# Interface swaps in an antibody Fv against ubiquitin-like protein 5

Target, ubiquitin-like protein 5: IDLRKEMIEVNCIDRLGKMTKVRCSESDTIGDLKELVADQVGTSAERIILKKWYTVFKDHICLRDYEITHLFEIEIYYK

Starting Fv: VH: QVQLVQSGGGLVKPGGSLRLSCAASGFNLDLWPMSWIRQAPGKGLEWVSDINDDGDETEYADFVKGRLTISRDNVKNSMYLHMNSLRVEDTAVYYCARQSYSGLVWGQGTLVTVSA VL: EIVMTQSPGTLSLSPGETATLSCRASQMDINNKVAWYQQRRGQAPRLLIYGTSNRDTDTPDRFRGSGSGTDFILTISRLEPEDFAVYYCQYRSRGTFTFGQGTKLEIK

Co-folded model of the target and the binder:
Amino acid sequence: IDLRKEMIEVNCIDRLGKMTKVRCSESDTIGDLKELVADQVGTSAERIILKKWYTVFKDHICLRDYEITHLFEIEIYYK
Amino acid sequence: QVQLVQSGGGLVKPGGSLRLSCAASGFNLDLWPMSWIRQAPGKGLEWVSDINDDGDETEYADFVKGRLTISRDNVKNSMYLHMNSLRVEDTAVYYCARQSYSGLVWGQGTLVTVSA
Amino acid sequence: EIVMTQSPGTLSLSPGETATLSCRASQMDINNKVAWYQQRRGQAPRLLIYGTSNRDTDTPDRFRGSGSGTDFILTISRLEPEDFAVYYCQYRSRGTFTFGQGTKLEIK
């Protein structure tokens, strides 16, 4: 049985406008997404802050609970 | 679907008290900061108060500070505006709103009338 | 504190025409993001445009937002009868909200 239901692509953009596309699941946590982003940009996940305008995403919450959907644009900031 | 259902308005005399309620449906309130906004009859929108997702940071407009108190009960998936020492100029429709990424998602509004 | 000033106060047009609604911030802010809300008579406001130029999910494509710096525009092409309403712009700074005073779009 394929449990990859609701695979999505998220667009993570940094302060310089560089976009990193990340394939993930709606069931992944923000922490999981940070690990994927960190691998692609060459840093550690604990240094990454993910935001959308006025919302700073919390690591233990699933993407689905934040209503993050396919092609959603997320902002990357660094500690 | 994301909804905010409001209740608790009505007619009160000056100096009176009310508690407005805002119940969230279709989402977990505990993930989102919330707002109260009011609109006097025939007037524009006026921000009243904000509360963060955890409930430990609140902000109030200068004109209502000390008389109105925002609170949330994340277990009941609800937000409240505790109104005391009401004045005639507090007569308005009061909206609760979720602070979503893009902007506000509004409840249907609750009328508060303060009249002798 | 940032004040949002909308103009005109009232705009009288006919269906099929194009409306241009302006919103000006009193000072430049690094975050430069404006939302637009529509409020039909007797209803709660609803989000139309966010982040200055992005349409919300249910917003028809005849609604277009633009602007930069302190000047922001909502353009509504091919006006429909349901578009005659009051429009509010909103600037959101960290921890605060500022609404413009509204522009009433009324049928001529």

The modelled site covered mostly loop residues between target Lys52 and Phe72. Heavy Asp53 and Asp54 formed salt bridges with target Lys58, as did heavy Arg98 with target Glu67. Heavy Tyr101 lay against target Lys52, Thr55, Phe57 and Phe72, while the light chain met target Trp53 and Tyr54.

Antibody residues are labelled heavy or light and numbered sequentially along each chain. All structures and binding effects were computed, and none was tested experimentally. The starting Fv served as the current lead until a trial improved on it.

## Heavy Leu31 to Trp

Swapping heavy Leu31 to Trp in CDR-H1 sharply reduced predicted binding. Like leucine, tryptophan rested against target Ile61 and Asp65, but hydrogen bonds were lost between heavy Tyr101 and the target Tyr66 backbone, and between the light Arg92 backbone and target Tyr54. The bulky indole may have held the surfaces apart. Leucine stayed.

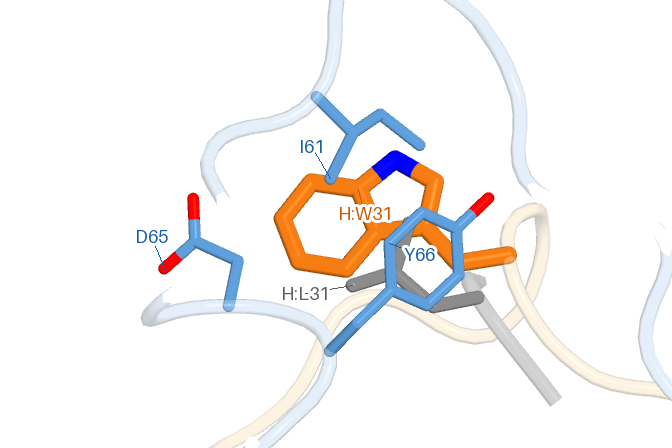
Heavy Leu31 to Trp, with the old side chain in gray, the new in orange, and target Ile61, Asp65 and Tyr66 in blue. Here and below, any dashes link polar atoms that lie close in one sampled model; the text goes by what most predictions agree on, which may be fewer bonds.

## Heavy Asp53 to Asn

With heavy Asp53 to Asn in CDR-H2, the modelled interaction got weaker. The neutral amide gave up the salt bridge to target Lys58, instead touching target Thr55 and hydrogen bonding to the target Val56 backbone. The Fv shifted, gaining CDR-H1 contacts but separating light Arg92 from target Tyr54. The charge probably helped anchor the antibody, and aspartate was retained.

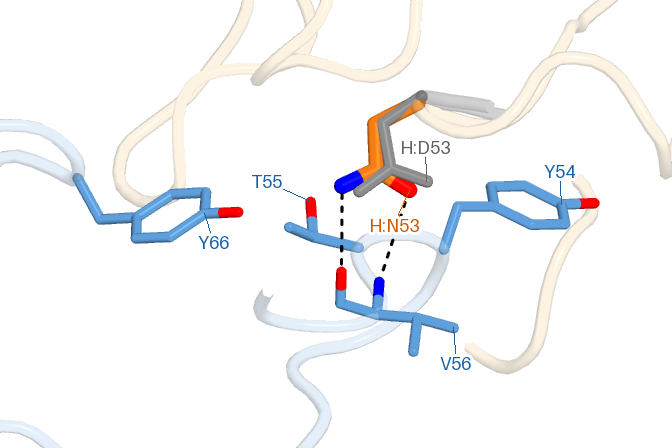
Heavy Asp53 to Asn near target Tyr54, Thr55, Val56 and Tyr66, with the old binder overlaid on the new pose.

## Heavy Leu31 to Asp, heavy Tyr101 to Phe and light Arg92 to Ser

Together, heavy Leu31 to Asp, heavy Tyr101 to Phe (CDR-H3) and light Arg92 to Ser (CDR-L3) were predicted to be severely damaging and were dropped. The Fv could not be placed reliably. The swaps removed a hydrophobic partner for target Ile61, a hydroxyl able to bond to the target Tyr66 backbone, and a long side chain beside target Tyr54, but their effects could not be separated.

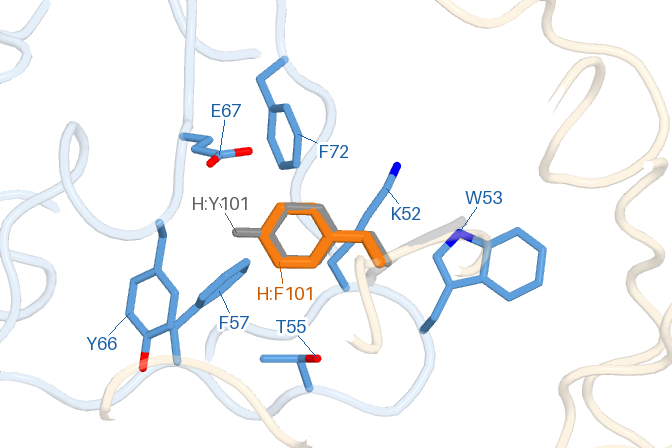
Heavy Tyr101 to Phe among target Lys52, Trp53, Thr55, Phe57, Tyr66, Glu67 and Phe72.

## Light Arg92 to Phe

Light Arg92 to Phe left predicted binding essentially unchanged. Phenylalanine preserved the packing against target Tyr54 but not the backbone hydrogen bond, while heavy Leu31 gained contact with target Tyr66. A positive charge appeared unnecessary here. The current lead stood.

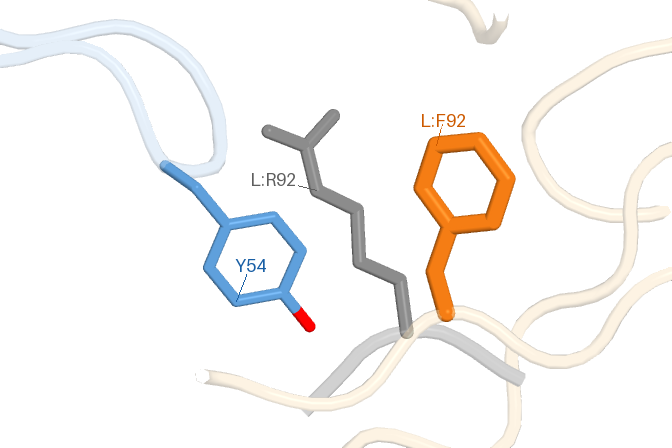
Light Arg92 to Phe beside target Tyr54.

## Heavy Arg98 to Leu

Heavy Arg98 to Leu in CDR-H3 was expected to reduce affinity greatly and was discarded. Leucine could not reproduce the salt bridge with target Glu67, and no dependable binding arrangement emerged, suggesting that this charge pair was a principal anchor.

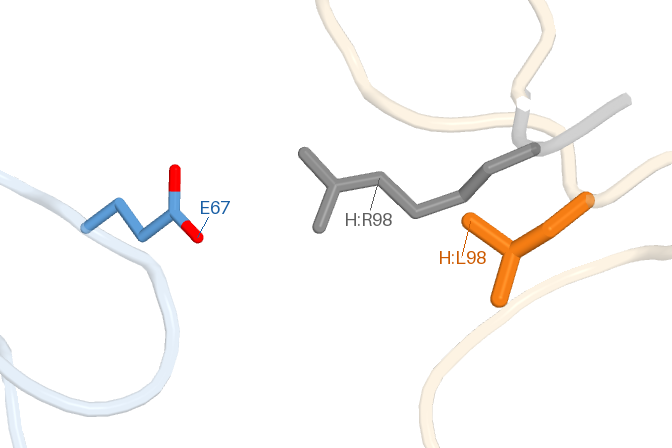
Heavy Arg98 to Leu beside target Glu67.

## Heavy Asp30 to Glu

The modelled interface improved with heavy Asp30 to Glu in CDR-H1, and the swap entered the current lead. Aspartate had made no persistent contact, whereas glutamate just reached target Lys58. Its extra methylene may have brought the negative charge nearer the lysine, although so faint a contact explained little.

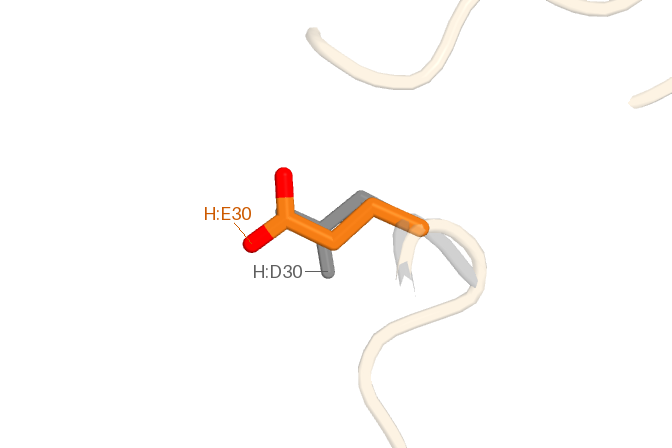
Heavy Asp30 to Glu, with no target residue near enough to be drawn.

## Heavy Leu31 to Tyr, heavy Asp53 to Tyr and light Arg94 to Lys

Combining heavy Leu31 to Tyr, heavy Asp53 to Tyr and light Arg94 to Lys (CDR-L3) made the modelled interaction far weaker, and none was kept. The complex was too uncertain for contacts to be assigned. Added bulk near target Ile61 and removal of an acid facing target Lys58 both echoed earlier losses, whereas light Arg94 had only grazed target Tyr54. No single cause was isolated.

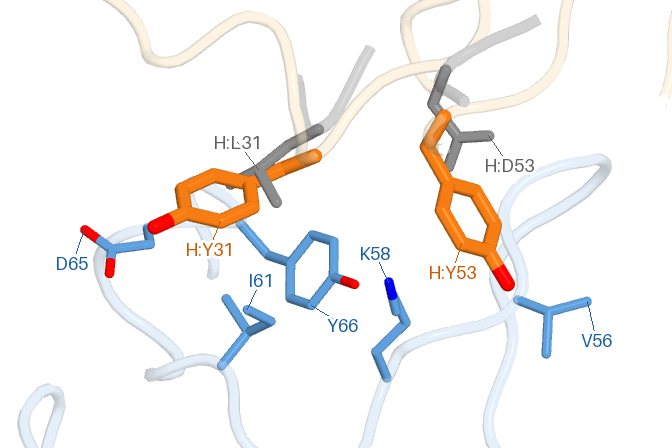
Heavy Leu31 to Tyr and heavy Asp53 to Tyr with target Val56, Lys58, Ile61, Asp65 and Tyr66.

## Light Arg94 to Glu

Light Arg94 to Glu was predicted to be tolerated, without displacing the current lead. Either side chain only brushed target Tyr54, which may explain why reversing the charge mattered so little.

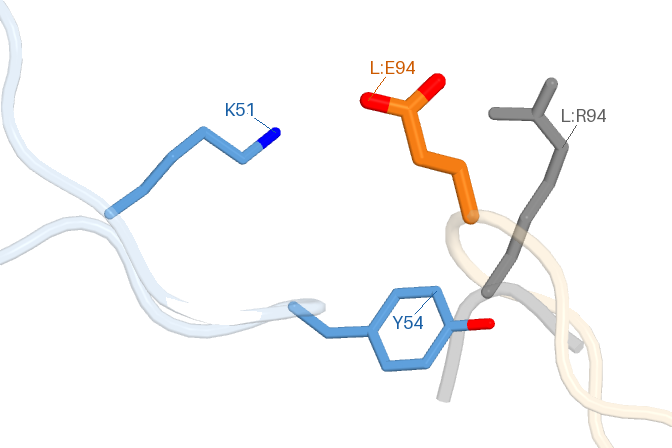
Light Arg94 to Glu near target Lys51 and Tyr54.

## Heavy Leu31 to Ala

Heavy Leu31 to Ala was expected to enhance affinity and was carried forward. Leucine had contacted target Ile61, Asp65 and Tyr66, of which alanine kept only the last. Its neighbours took over: heavy Asn28 met target Asp65, while heavy Glu30 lay against target Ile61 and hydrogen bonded to target His60. A small side chain probably let CDR-H1 settle closer, consistent with the opposite result for tryptophan.

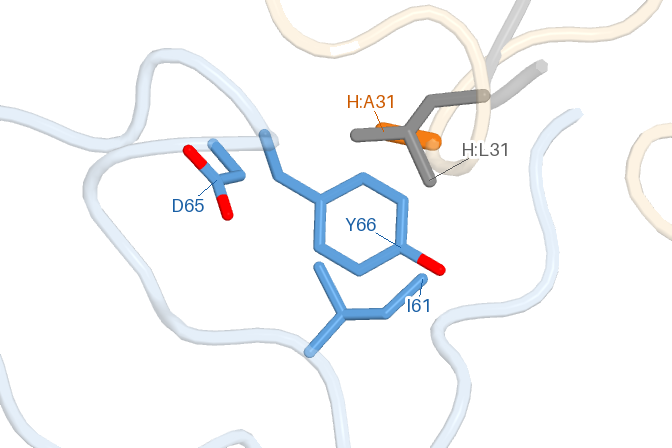
Heavy Leu31 to Ala with target Ile61, Asp65 and Tyr66.

## Light Asn32 to Asp

Predicted binding was about the same after light Asn32 to Asp in CDR-L1. Neither residue engaged the target consistently, so the added charge apparently had no partner. The current lead kept asparagine.

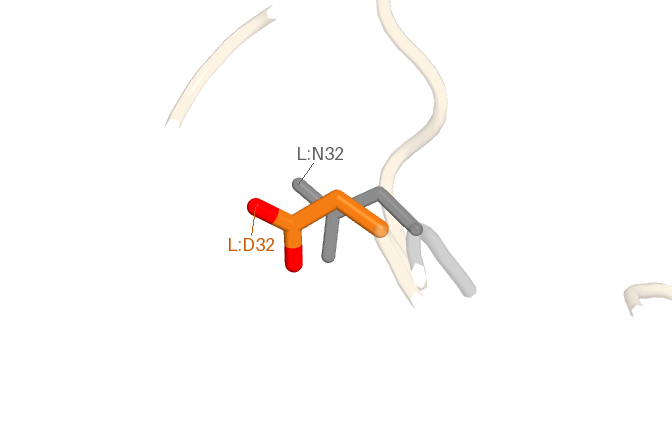
Light Asn32 to Asp, with no target residue within drawing range.

## Heavy Trp32 to His and heavy Arg98 to Asn

When heavy Trp32 to His (CDR-H1) accompanied heavy Arg98 to Asn, the modelled interface deteriorated markedly, and both were rejected. Histidine still touched target Tyr66 and bonded to the target Asp65 backbone, but target Glu67 lost its tryptophan packing and its salt bridge. The bond from heavy Tyr101 to the target Tyr66 backbone also disappeared. A new hydrogen bond from heavy Ser100 to target Glu67 evidently did not compensate.

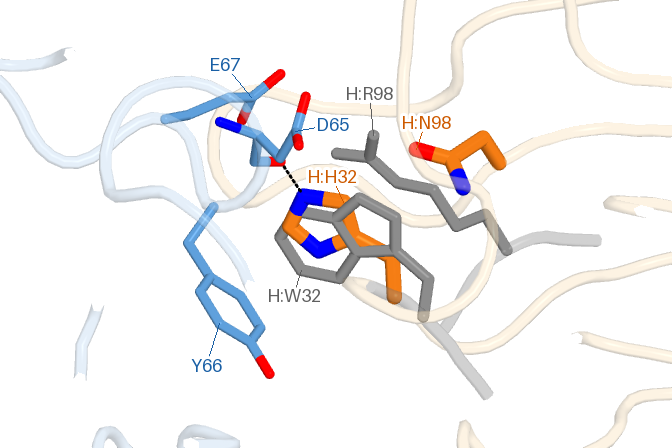
Heavy Trp32 to His and heavy Arg98 to Asn with target Asp65, Tyr66 and Glu67.

## Heavy Leu29 to Phe, Ser100 to His and Ser102 to Asn

The heavy swaps Leu29 to Phe in CDR-H1, with Ser100 to His and Ser102 to Asn in CDR-H3, reduced predicted binding and were not adopted. None of these positions had held a lasting target contact, and only the histidine gained one, hydrogen bonding to target Glu67. Meanwhile heavy Glu30 lost its bond to target His60, perhaps because the adjacent phenylalanine disturbed the loop, though this was not tested separately.

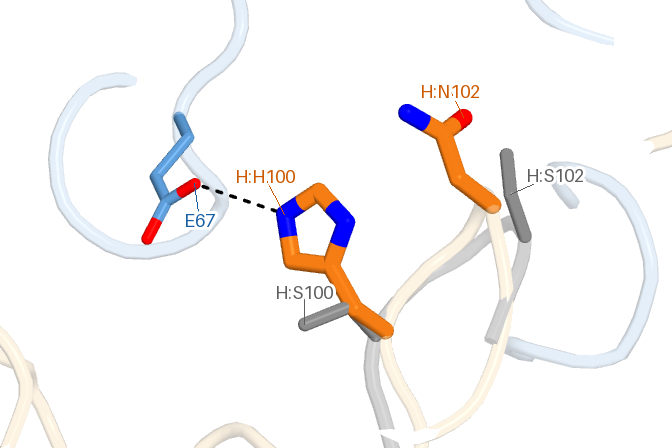
Heavy Ser100 to His and heavy Ser102 to Asn with target Glu67.

## Heavy Pro33 to Gly and light Arg94 to Glu

Pairing heavy Pro33 to Gly (CDR-H1) with light Arg94 to Glu was predicted to be advantageous, and both joined the current lead. Light Glu94 now rested against target Tyr54, which arginine had only skimmed. Heavy position 33 had no stable target contact before or after. Since the light swap alone had been neutral in an earlier background, glycine's flexibility may have contributed indirectly.

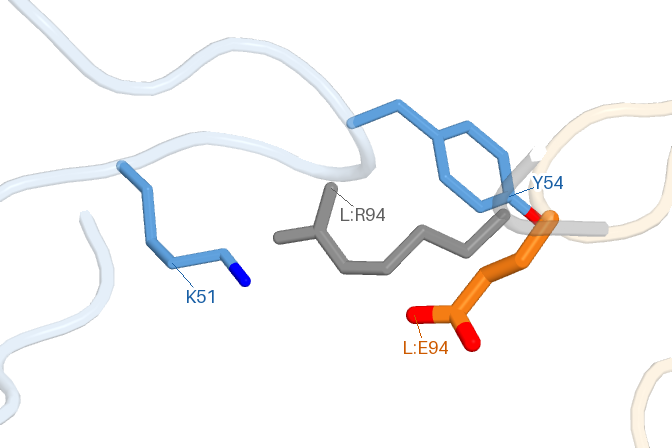
Light Arg94 to Glu alongside target Lys51 and Tyr54.

## Light Asn32 to Asp and light Lys33 to Phe

Light Asn32 to Asp plus light Lys33 to Phe, both in CDR-L1, left the modelled interaction about as strong as before. Both new residues faintly contacted target Tyr54, while the lysine's packing on target Trp53 and that of light Arg92 on target Tyr54 vanished. This edge of the site seemed adaptable. Neither swap was taken up from this trial.

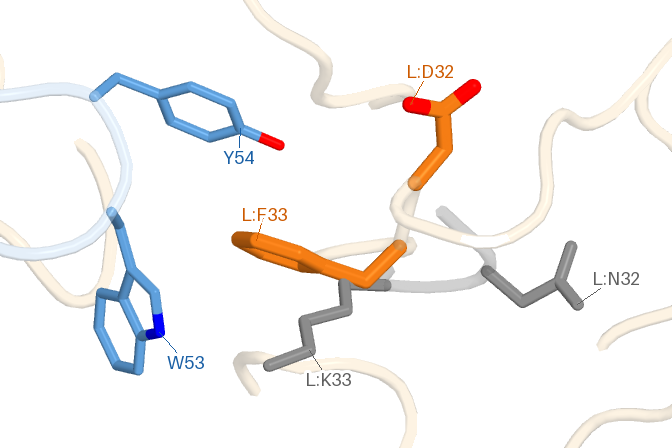
Light Lys33 to Phe and light Asn32 to Asp with target Trp53 and Tyr54.

## Heavy Gly103 to Tyr, light Asn32 to Asp and light Ser93 to Thr

With heavy Gly103 to Tyr (CDR-H3), light Asn32 to Asp and light Ser93 to Thr (CDR-L3), predicted binding improved, and all were kept. The first two positions still lacked a regular target contact, and threonine, like serine, only grazed target Tyr54. However, heavy Tyr101, heavy Ser102 and light Asn31 newly gathered against target Trp53. This suggested loop reshaping, which could not be credited to any one swap.

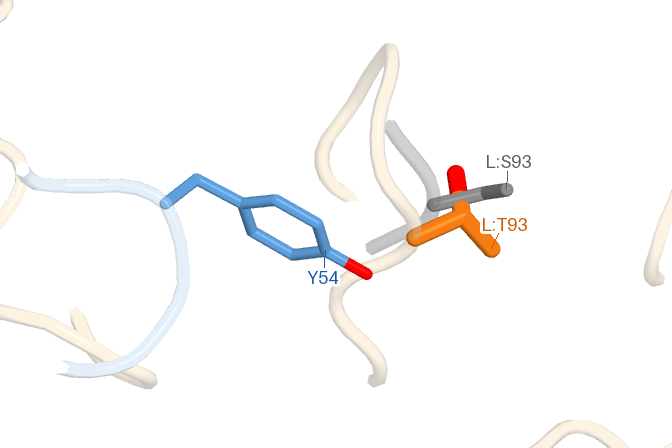
Light Ser93 to Thr beside target Tyr54.

## The accumulated swaps

The best design carried heavy Asp30 to Glu, Leu31 to Ala, Pro33 to Gly and Gly103 to Tyr, with light Asn32 to Asp, Ser93 to Thr and Arg94 to Glu. Its predicted binding was greatly improved over the start, and its interface was modelled with confidence.

Final Fv: VH: QVQLVQSGGGLVKPGGSLRLSCAASGFNLEAWGMSWIRQAPGKGLEWVSDINDDGDETEYADFVKGRLTISRDNVKNSMYLHMNSLRVEDTAVYYCARQSYSYLVWGQGTLVTVSA VL: EIVMTQSPGTLSLSPGETATLSCRASQMDINDKVAWYQQRRGQAPRLLIYGTSNRDTDTPDRFRGSGSGTDFILTISRLEPEDFAVYYCQYRTEGTFTFGQGTKLEIK

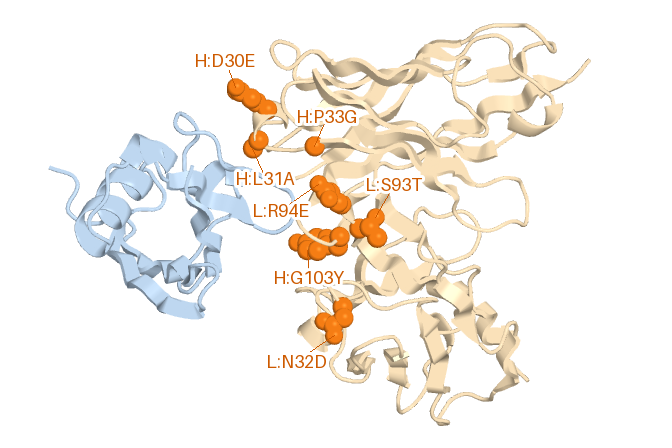
The final complex, with the target in pale blue, the binder in pale orange and side chains differing from the start as orange spheres.

The predictions favored complementary charges on the heavy chain: acids at positions 30, 53 and 54 around target Lys58, and Arg98 opposite target Glu67. Aromatic residues supplied much of the packing, with heavy Trp32 against target Tyr66 and Glu67, and heavy Tyr101 among target Trp53, Phe57 and Phe72 while bonding to the target Tyr66 backbone. A small residue was preferred at heavy position 31. The light chain accepted varied chemistry around target Trp53 and Tyr54, where fuller packing accompanied the later gains. The models argued against bulk at heavy position 31, against neutralizing heavy Asp53 or Arg98, and against trading their salt bridges for new hydrogen bonds.